The starting design was a 120-residue nanobody with no settled position on its target, the flagella synthesis protein FlgN from Lactobacillaceae (the sequence may cover just one domain). Nothing here was measured at the bench: every structure and outcome came from structure prediction.

Target: MNEKTFQVKLRQFIRLLKQEQKFLIADDGAALTELVPKKADFVPLFDQYAGDIGQTTRELIQEIQELQETNLLLTQQALAYQQKIMETIQKSLAKQEVPYGKAAKQVQSAEHAEIPAAIVDQSF

Starting nanobody: EVQLVESGGGLVQAGGSLRLSCAASGFTIEGALSTWYRQAPGKEREWVAAIFGDDKEFYADSVKGRFTISRDNSKNTVYLQMNSLKPEDTAVYYCNVRVFLPSGGKNTYWGQGTQVTVSS

Structure prediction before any mutation:
């Protein structure tokens, strides 16, 4: 793969990371799940490229690094939420209570409709 | 009770500026994910700017360099400074805040929206 073809792939990955950021901010778990295999398709690309790295290629890689750091910060908040849900379900099972699903999302707004979510009793 | 109250919308000529405010009561916005969304007629609602944690800012490509999000924790208020406004910025702007509860759950709050109209 030559450097120009590599740059096309890097730009495609940047678009995926921008989509990921949008879905992380919007709390769209279904859309995030759909991105997982698309992102995984780029992993071999980064392992296989052994050509020159010019200034444009360095700038694209830097943008990817910045997007990944930013998306990690946003993901950590979601991961902490999911971790807490898992702990709560485990407590409820130990007490023989009936939890509603694994990954409960709860959207509460006086001005907006609630989003259907699995509710974990006793944990919330 | 929990409220988000938006203000600062209006009619402005292209190239002009507006500052939107989103005042929160009943909860603390410090550290929360606060996001400005907009919805133009016939389009899906889209986010344009967000602020999270220790003032990490996020911008949609369409508004980078023109819009600035900020937060004043002492006033429990989030701002959107909109400069160099274009007709395509015409939309209802909504404030959204995601807060994590001590129990480990989360709540998402929306404001009522404020109209921004940019005339050519």
């Amino acid at each position: 793969m030559n450097e120009k073809t590599f740059q096309v792939k890097l730009r495609q990955f940047i678009r995926l990371l921008k989509q990921e950021q949008k879905f992380l901010i919007a709390d769209d778990g279904a859309a995030l799940t759909e991105l997982v295999p698309k992102k995984a398709d780029f992993v071999p690309l980064f392992d296989q490229y052994a050509g020159d790295i010019g200034q444009t290629t360095r700038e694209l890689i830097q943008e990817i690094q910045e997007l990944q750091e930013t998306n990690l910060l946003l993901t950590q908040q979601a991961l902490a939420y999911q971790q807490k849900i898992m702990e709560t379900i485990q407590k409820s099972l130990a007490k023989q209570e009936v939890p509603y699903g694994k990954a409960a999302k709860q959207v509460q707004s006086a001005e907006h409709a609630e989003i259907p979510a699995a509710i974990v009793d006793q944990s919330f | 009770e929990v409220q988000l109250v938006e203000s600062g919308g209006g009619l402005v000529q292209a190239g002009g500026s507006l500052r939107l405010s989103c005042a929160a009561s009943g909860f603390t916005i410090e550290g929360a994910l606060s996001t400005w969304y907009r919805q133009a007629p016939g389009k899906e609602r889209e986010w344009v700017a967000a602020i999270f944690g220790d003032d990490k800012e996020f911008y949609a490509d369409s508004v980078k360099g023109r819009f600035t999000i900020s937060r004043d924790n002492s006033k429990n208020t989030v701002y959107l400074q909109m400069n160099s406004l274009k007709p395509e910025d015409t939309a209802v702007y909504y404030c959204n805040v995601r807060v994590f509860l001590p129990s480990g759950g989360k709540n998402t709050y929306w404001g009522q929206g404020t109209q921004v109209t940019v005339s050519s």

Residues are numbered sequentially along each chain, not by an antibody scheme. Each mutant was built on and compared with the best design so far, called the reference.

## Mutant 1: positions 98 and 104

Arginine 98 went to proline and glycine 104 to leucine, both in CDR3 and neither with reliable contacts. Once these mutations were made, the predicted interaction was undermined. The nanobody still had no settled position, so contacts could not explain the loss, and the starting design remained the reference.

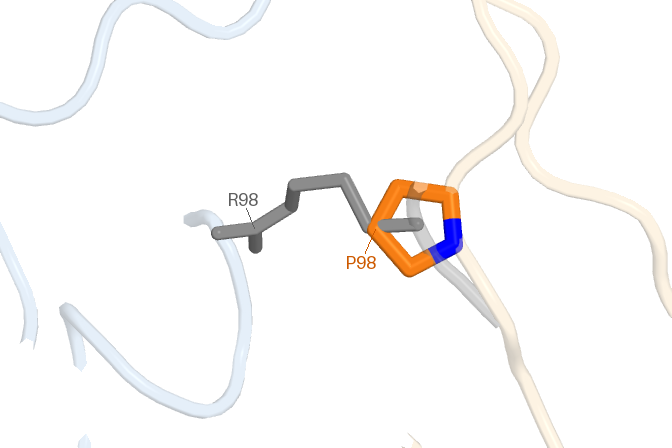
Arginine 98 to proline, with no target residue near enough to draw; close-ups show the old side chain in gray, the new in orange and target residues in blue. The close-ups each come from a single predicted structure, whose polar contacts are dashed; the text goes by what most predictions agree on, which may be fewer bonds.

## Mutant 2: positions 29 and 52

Isoleucine 29 went to phenylalanine in CDR1, and phenylalanine 52 to isoleucine in CDR2; neither had a defined partner. Following these mutations, the nanobody was predicted to bind more strongly, and both were kept. A credible pose emerged, with Ile52 against the target's Leu73 and Leu74, while Phe29 made no consistent contact. A compact aliphatic group plausibly suited those leucines, though the two mutations were never separated.

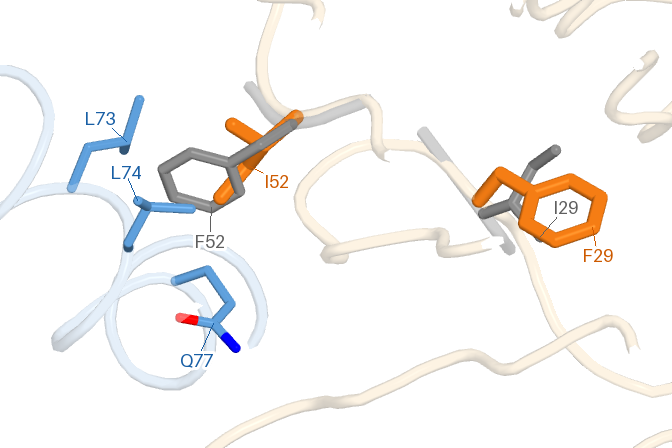
Phenylalanine 52 to isoleucine and isoleucine 29 to phenylalanine, with target Leu73, Leu74 and Gln77.

## Mutant 3: position 58

Phenylalanine 58 in CDR2, which lay against the target's Gln21, Ile25, Thr70 and Leu74, went to glutamine. Mutant and reference were predicted to bind about equally, so the reference stayed. Gln58 kept only Thr70, and the nanobody shifted. Its Asp54 formed a salt bridge with target Lys84, and its Asp61 traded target Lys22 for Lys18, perhaps offsetting the lost packing.

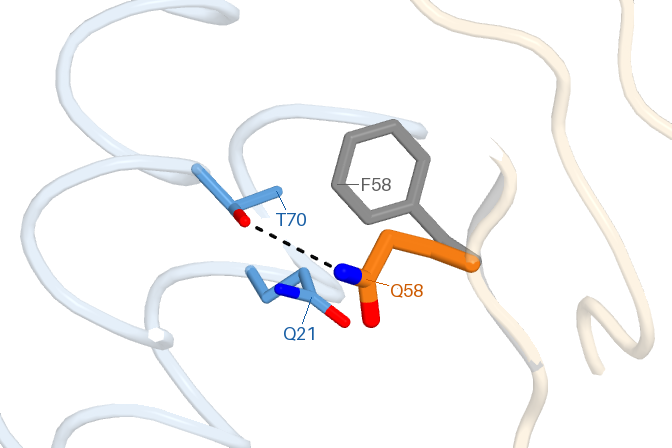
Phenylalanine 58 to glutamine, with target Gln21 and Thr70.

## Mutant 4: position 58

The same phenylalanine 58, spanning target Gln21, Ile25, Thr70 and Leu74, went to leucine. With this mutation the modelled interaction was strengthened, and it joined the reference. Leu58 held Thr70 and Leu74. As the pose shifted, the nanobody's Thr35 reached target Ile25, its Trp47 reached Gln21, and its Asp61 paired with Lys18. The ring was evidently dispensable; leucine probably let the surfaces resettle while keeping the hydrophobic contact with Leu74 that glutamine had lost.

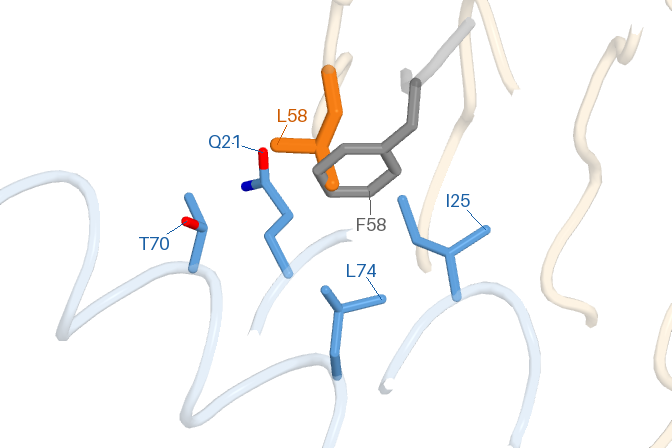
Phenylalanine 58 to leucine, with target Gln21, Ile25, Thr70 and Leu74.

## Mutant 5: position 98

Arginine 98, which hydrogen-bonded to the backbone of target Ile25 and rested on Asp27, went to methionine. Afterwards the nanobody was expected to bind more weakly, and the mutation was dropped. Met98 still touched Asp27, but the hydrogen bond vanished and the pose moved. Methionine has length but no donor or positive charge, which likely mattered beside a backbone carbonyl and an acidic residue.

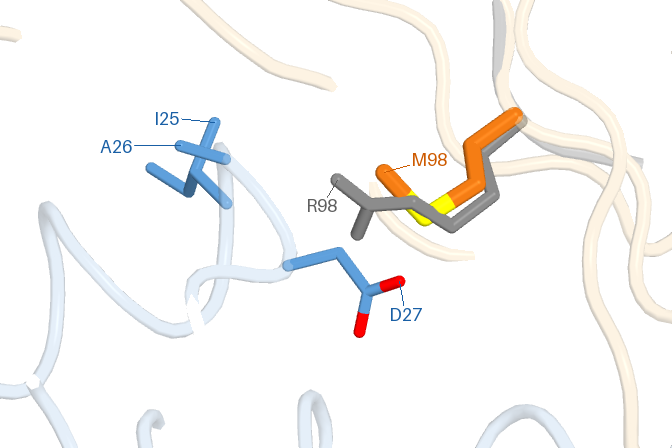
Arginine 98 to methionine, with target Ile25, Ala26 and Asp27.

## Mutant 6: positions 35 and 52

Threonine 35 in CDR1, touching target Ile25, went to isoleucine, and isoleucine 52, touching target Leu74 and Gln77, went to leucine. Against the reference, the mutant was predicted to bind far more weakly, and it was discarded. Ile35 still met Ile25, while Leu52 touched Leu73 and Leu74. The pose shifted, and the nanobody's Trp47 left target Gln21. Extra bulk at 35 or altered branching at 52 may have spoiled the fit.

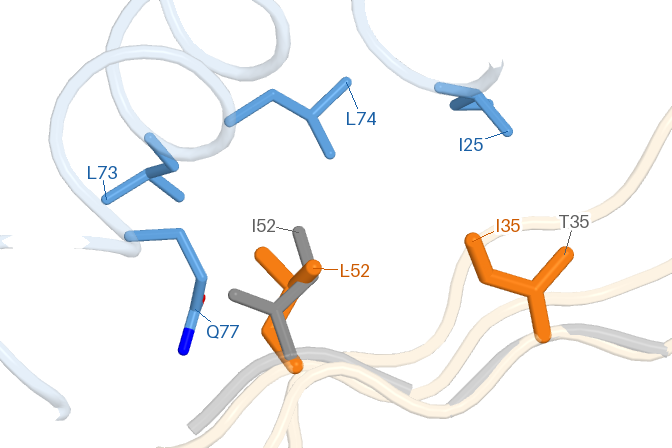
Isoleucine 52 to leucine and threonine 35 to isoleucine, with target Ile25, Leu73, Leu74 and Gln77.

## Mutant 7: positions 98 and 101

Arginine 98, engaging the target's Ile25 backbone and Asp27, went to glutamine, and leucine 101 in CDR3, grazing target Tyr81, went to tryptophan. Together they undermined the predicted interaction, and neither was kept. Gln98 preserved the hydrogen bond but lost Asp27. In a shifted pose, Trp101 bonded through its backbone to target Gln82 and leaned on Ile115 and Pro116. These gains may not have repaid the loss of arginine, although the tryptophan could also have been responsible.

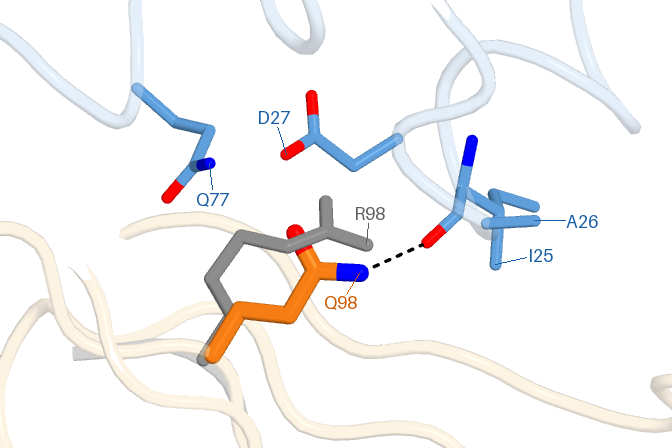
Arginine 98 to glutamine, with target Ile25, Ala26, Asp27 and Gln77.

## Mutant 8: position 31

Glycine 31 in CDR1, which had no lasting target contact, went to proline. Following this mutation, the nanobody was predicted to bind more strongly and became the reference. Pro31 had no steady partner either, but the nanobody's Leu33, Ile52 and Lys106 gained packing on target Ile25, Leu73 and Asp27, respectively. Proline restricts the backbone, so it may have held the loop in a useful shape.

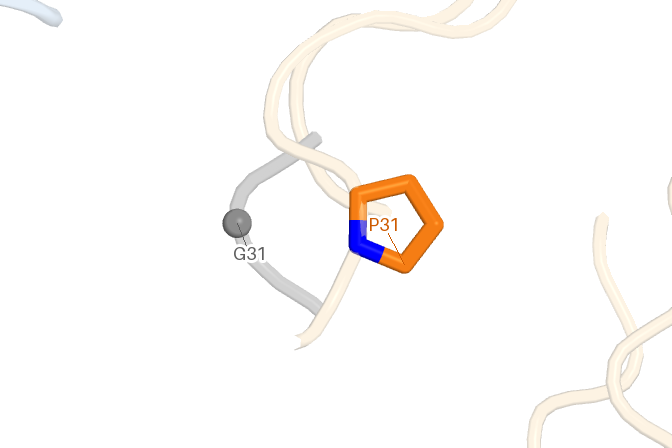
Glycine 31 to proline, with no target residue near enough to draw.

## Mutant 9: positions 33 and 106

Leucine 33 in CDR1, against target Ile25 and Leu74, went to glutamine, and lysine 106 in CDR3, salt-bridged to target Asp27, went to arginine. Compared with the reference, the mutant was predicted to bind tighter, and both mutations carried forward. Gln33 hydrogen-bonded to the target's Ile25 backbone and to Gln77, while Arg106 kept the salt bridge. The nanobody's Pro31 and Pro102 settled on target Tyr81, with Pro102 also on Ile85. The amide probably satisfied polar groups that leucine could not, but its contribution was not isolated.

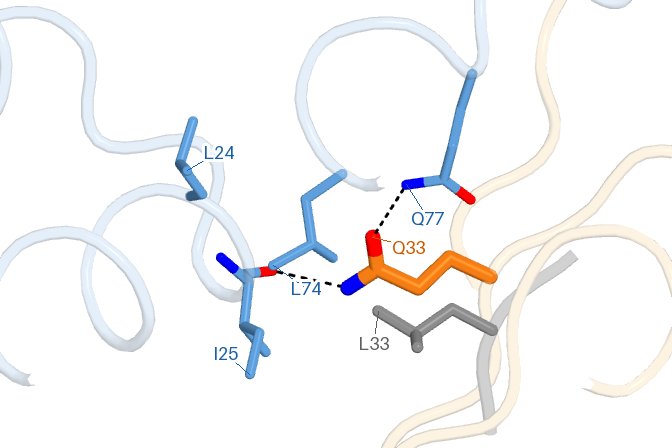
Leucine 33 to glutamine, with target Leu24, Ile25, Leu74 and Gln77.

## Mutant 10: position 104

Glycine 104, just brushing target Gln82, went to serine. Once serine was in place, the computed interaction was undermined, so the glycine stayed. Ser104 found no stable partner and the pose moved, with the nanobody's Phe100 leaving target Gln77 and Ala78, and its Pro31 leaving Tyr81. CDR3 may have needed a backbone turn that glycine adopts most easily.

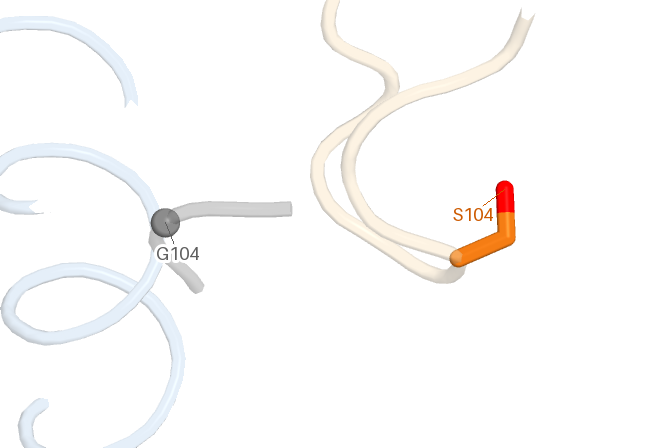
Glycine 104 to serine, with no target residue near enough to draw.

## Mutant 11: position 53

Glycine 53 in CDR2, in marginal contact with target Gln77, went to asparagine. The resulting nanobody was predicted to bind much more weakly and was set aside. Asn53 likewise only skimmed Gln77, yet the nanobody's Pro31 and Pro102 came off target Tyr81, and Pro102 off Ile85. A side chain here may have disturbed neighboring loops, though the local contacts did not explain so large a loss.

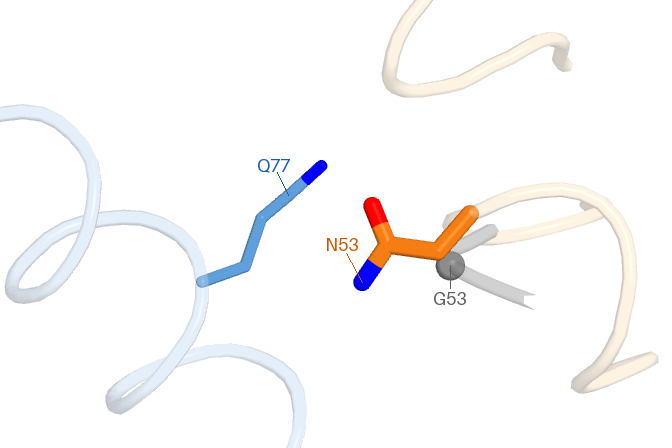
Glycine 53 to asparagine, with target Gln77.

## Mutant 12: position 100

Phenylalanine 100 in CDR3, lying on target Gln77 and Ala78, went to leucine. Relative to the reference, predicted binding was far weaker, and the phenylalanine was retained. Leu100 touched target Tyr81 instead, the pose shifted, and the nanobody's Pro31 and Pro102 lost that tyrosine. The flat ring probably covered the helix surface beside the small alanine in a way leucine could not.

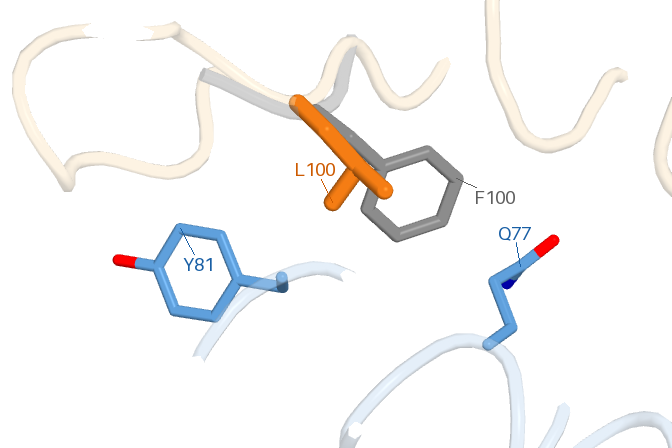
Phenylalanine 100 to leucine, with target Gln77 and Tyr81.

## Mutant 13: position 104

Glycine 104, at the edge of target Gln82, went to glutamine. This mutation undermined the modelled interaction and was not kept. Gln104 made no lasting contact, the nanobody's Ile52 and Phe100 lost target Gln77, and its Pro31 lost Tyr81. Short and long side chains had both cost contacts elsewhere, suggesting a backbone role for the glycine.

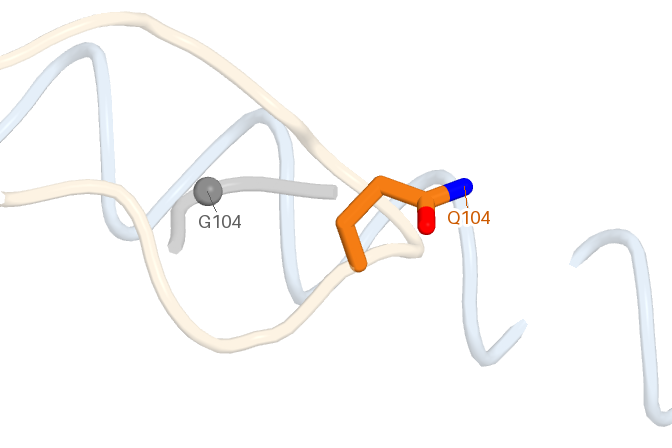
Glycine 104 to glutamine, with no target residue near enough to draw.

## Mutant 14: positions 35 and 52

Threonine 35, on target Ile25, went to isoleucine, and isoleucine 52, on target Leu74 and Gln77, went to serine. Following these mutations, the nanobody was expected to bind far more weakly, and the reference stood. No dependable pose remained. Serine likely removed useful hydrophobic packing, but Ile35 was shared with mutant 6 and could have contributed to both losses.

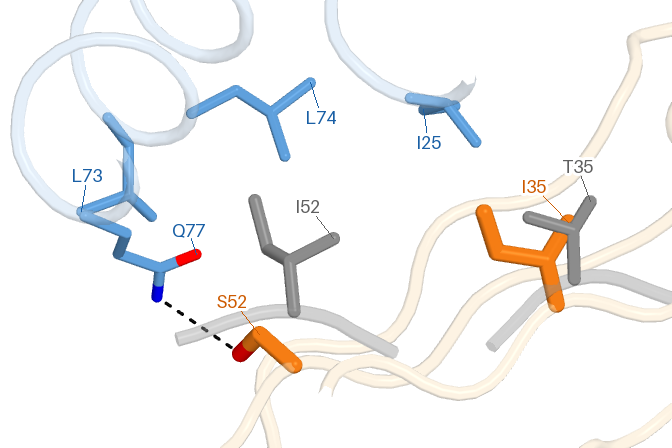
Isoleucine 52 to serine and threonine 35 to isoleucine, with target Ile25, Leu73, Leu74 and Gln77.

## Mutant 15: position 106

Arginine 106, packed against and salt-bridged to target Asp27, went to tyrosine. Of mutant and reference, the mutant was the weaker predicted binder, so arginine stayed. Tyr106 still touched Asp27 and hydrogen-bonded to it, but a neutral hydroxyl was presumably a poor substitute for the charge pair.

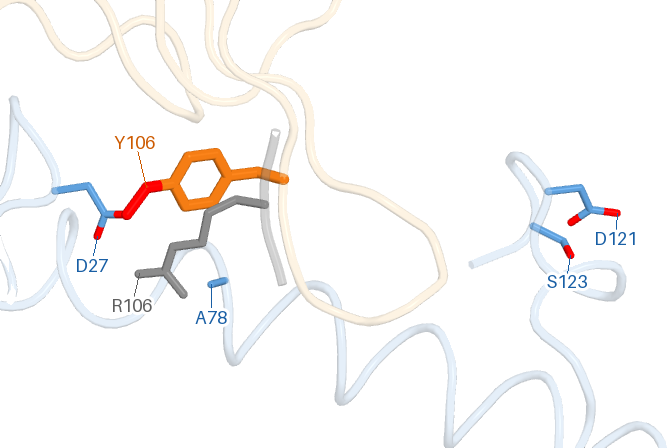
Arginine 106 to tyrosine, with target Asp27, Ala78, Asp121 and Ser123.

## The resulting design

The best design was mutant 9, carrying Phe29, Pro31, Gln33, Ile52, Leu58 and Arg106. It was predicted to bind far better than the start, with moderate confidence in the interface.

Final nanobody: EVQLVESGGGLVQAGGSLRLSCAASGFTFEPAQSTWYRQAPGKEREWVAAIIGDDKELYADSVKGRFTISRDNSKNTVYLQMNSLKPEDTAVYYCNVRVFLPSGGRNTYWGQGTQVTVSS

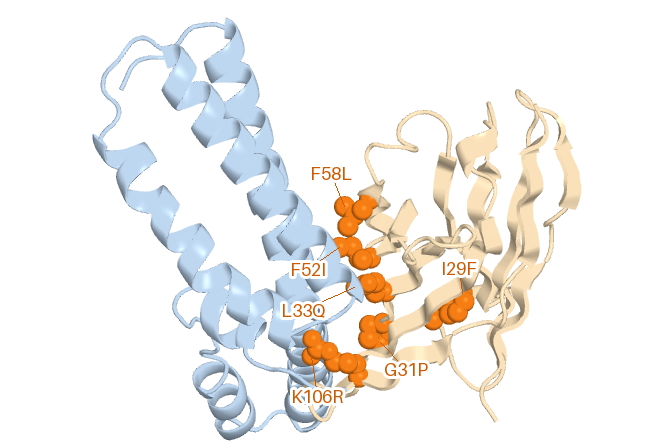
The final complex, with the target pale blue, the nanobody pale orange and side chains that differ from the start as orange spheres.

The predictions favored a binder that paired polar anchors with well-fitted hydrophobic packing. Around the target's Ile25, Ala26 and Asp27, that meant hydrogen-bond donors and positive charge: the nanobody's Gln33 and Arg98 bonded to the backbone, and its Arg106 paired with Asp27. Along the target helix from Thr70 to Ile85, it meant aliphatic side chains at nanobody positions 52 and 58 against Leu74, an aromatic ring at 100 over Gln77 and Ala78, and prolines at 31 and 102 on Tyr81. The nanobody's Thr35 and Trp47 covered target Ile25, while its Glu30 and Asp61 formed salt bridges with target Lys84 and Lys18.

The predictions argued against removing the charge at nanobody positions 98 or 106, swapping the ring at 100 for leucine, combining isoleucine at 35 with leucine or serine at 52, and replacing Gly53 or Gly104, even though those glycines hardly met the target.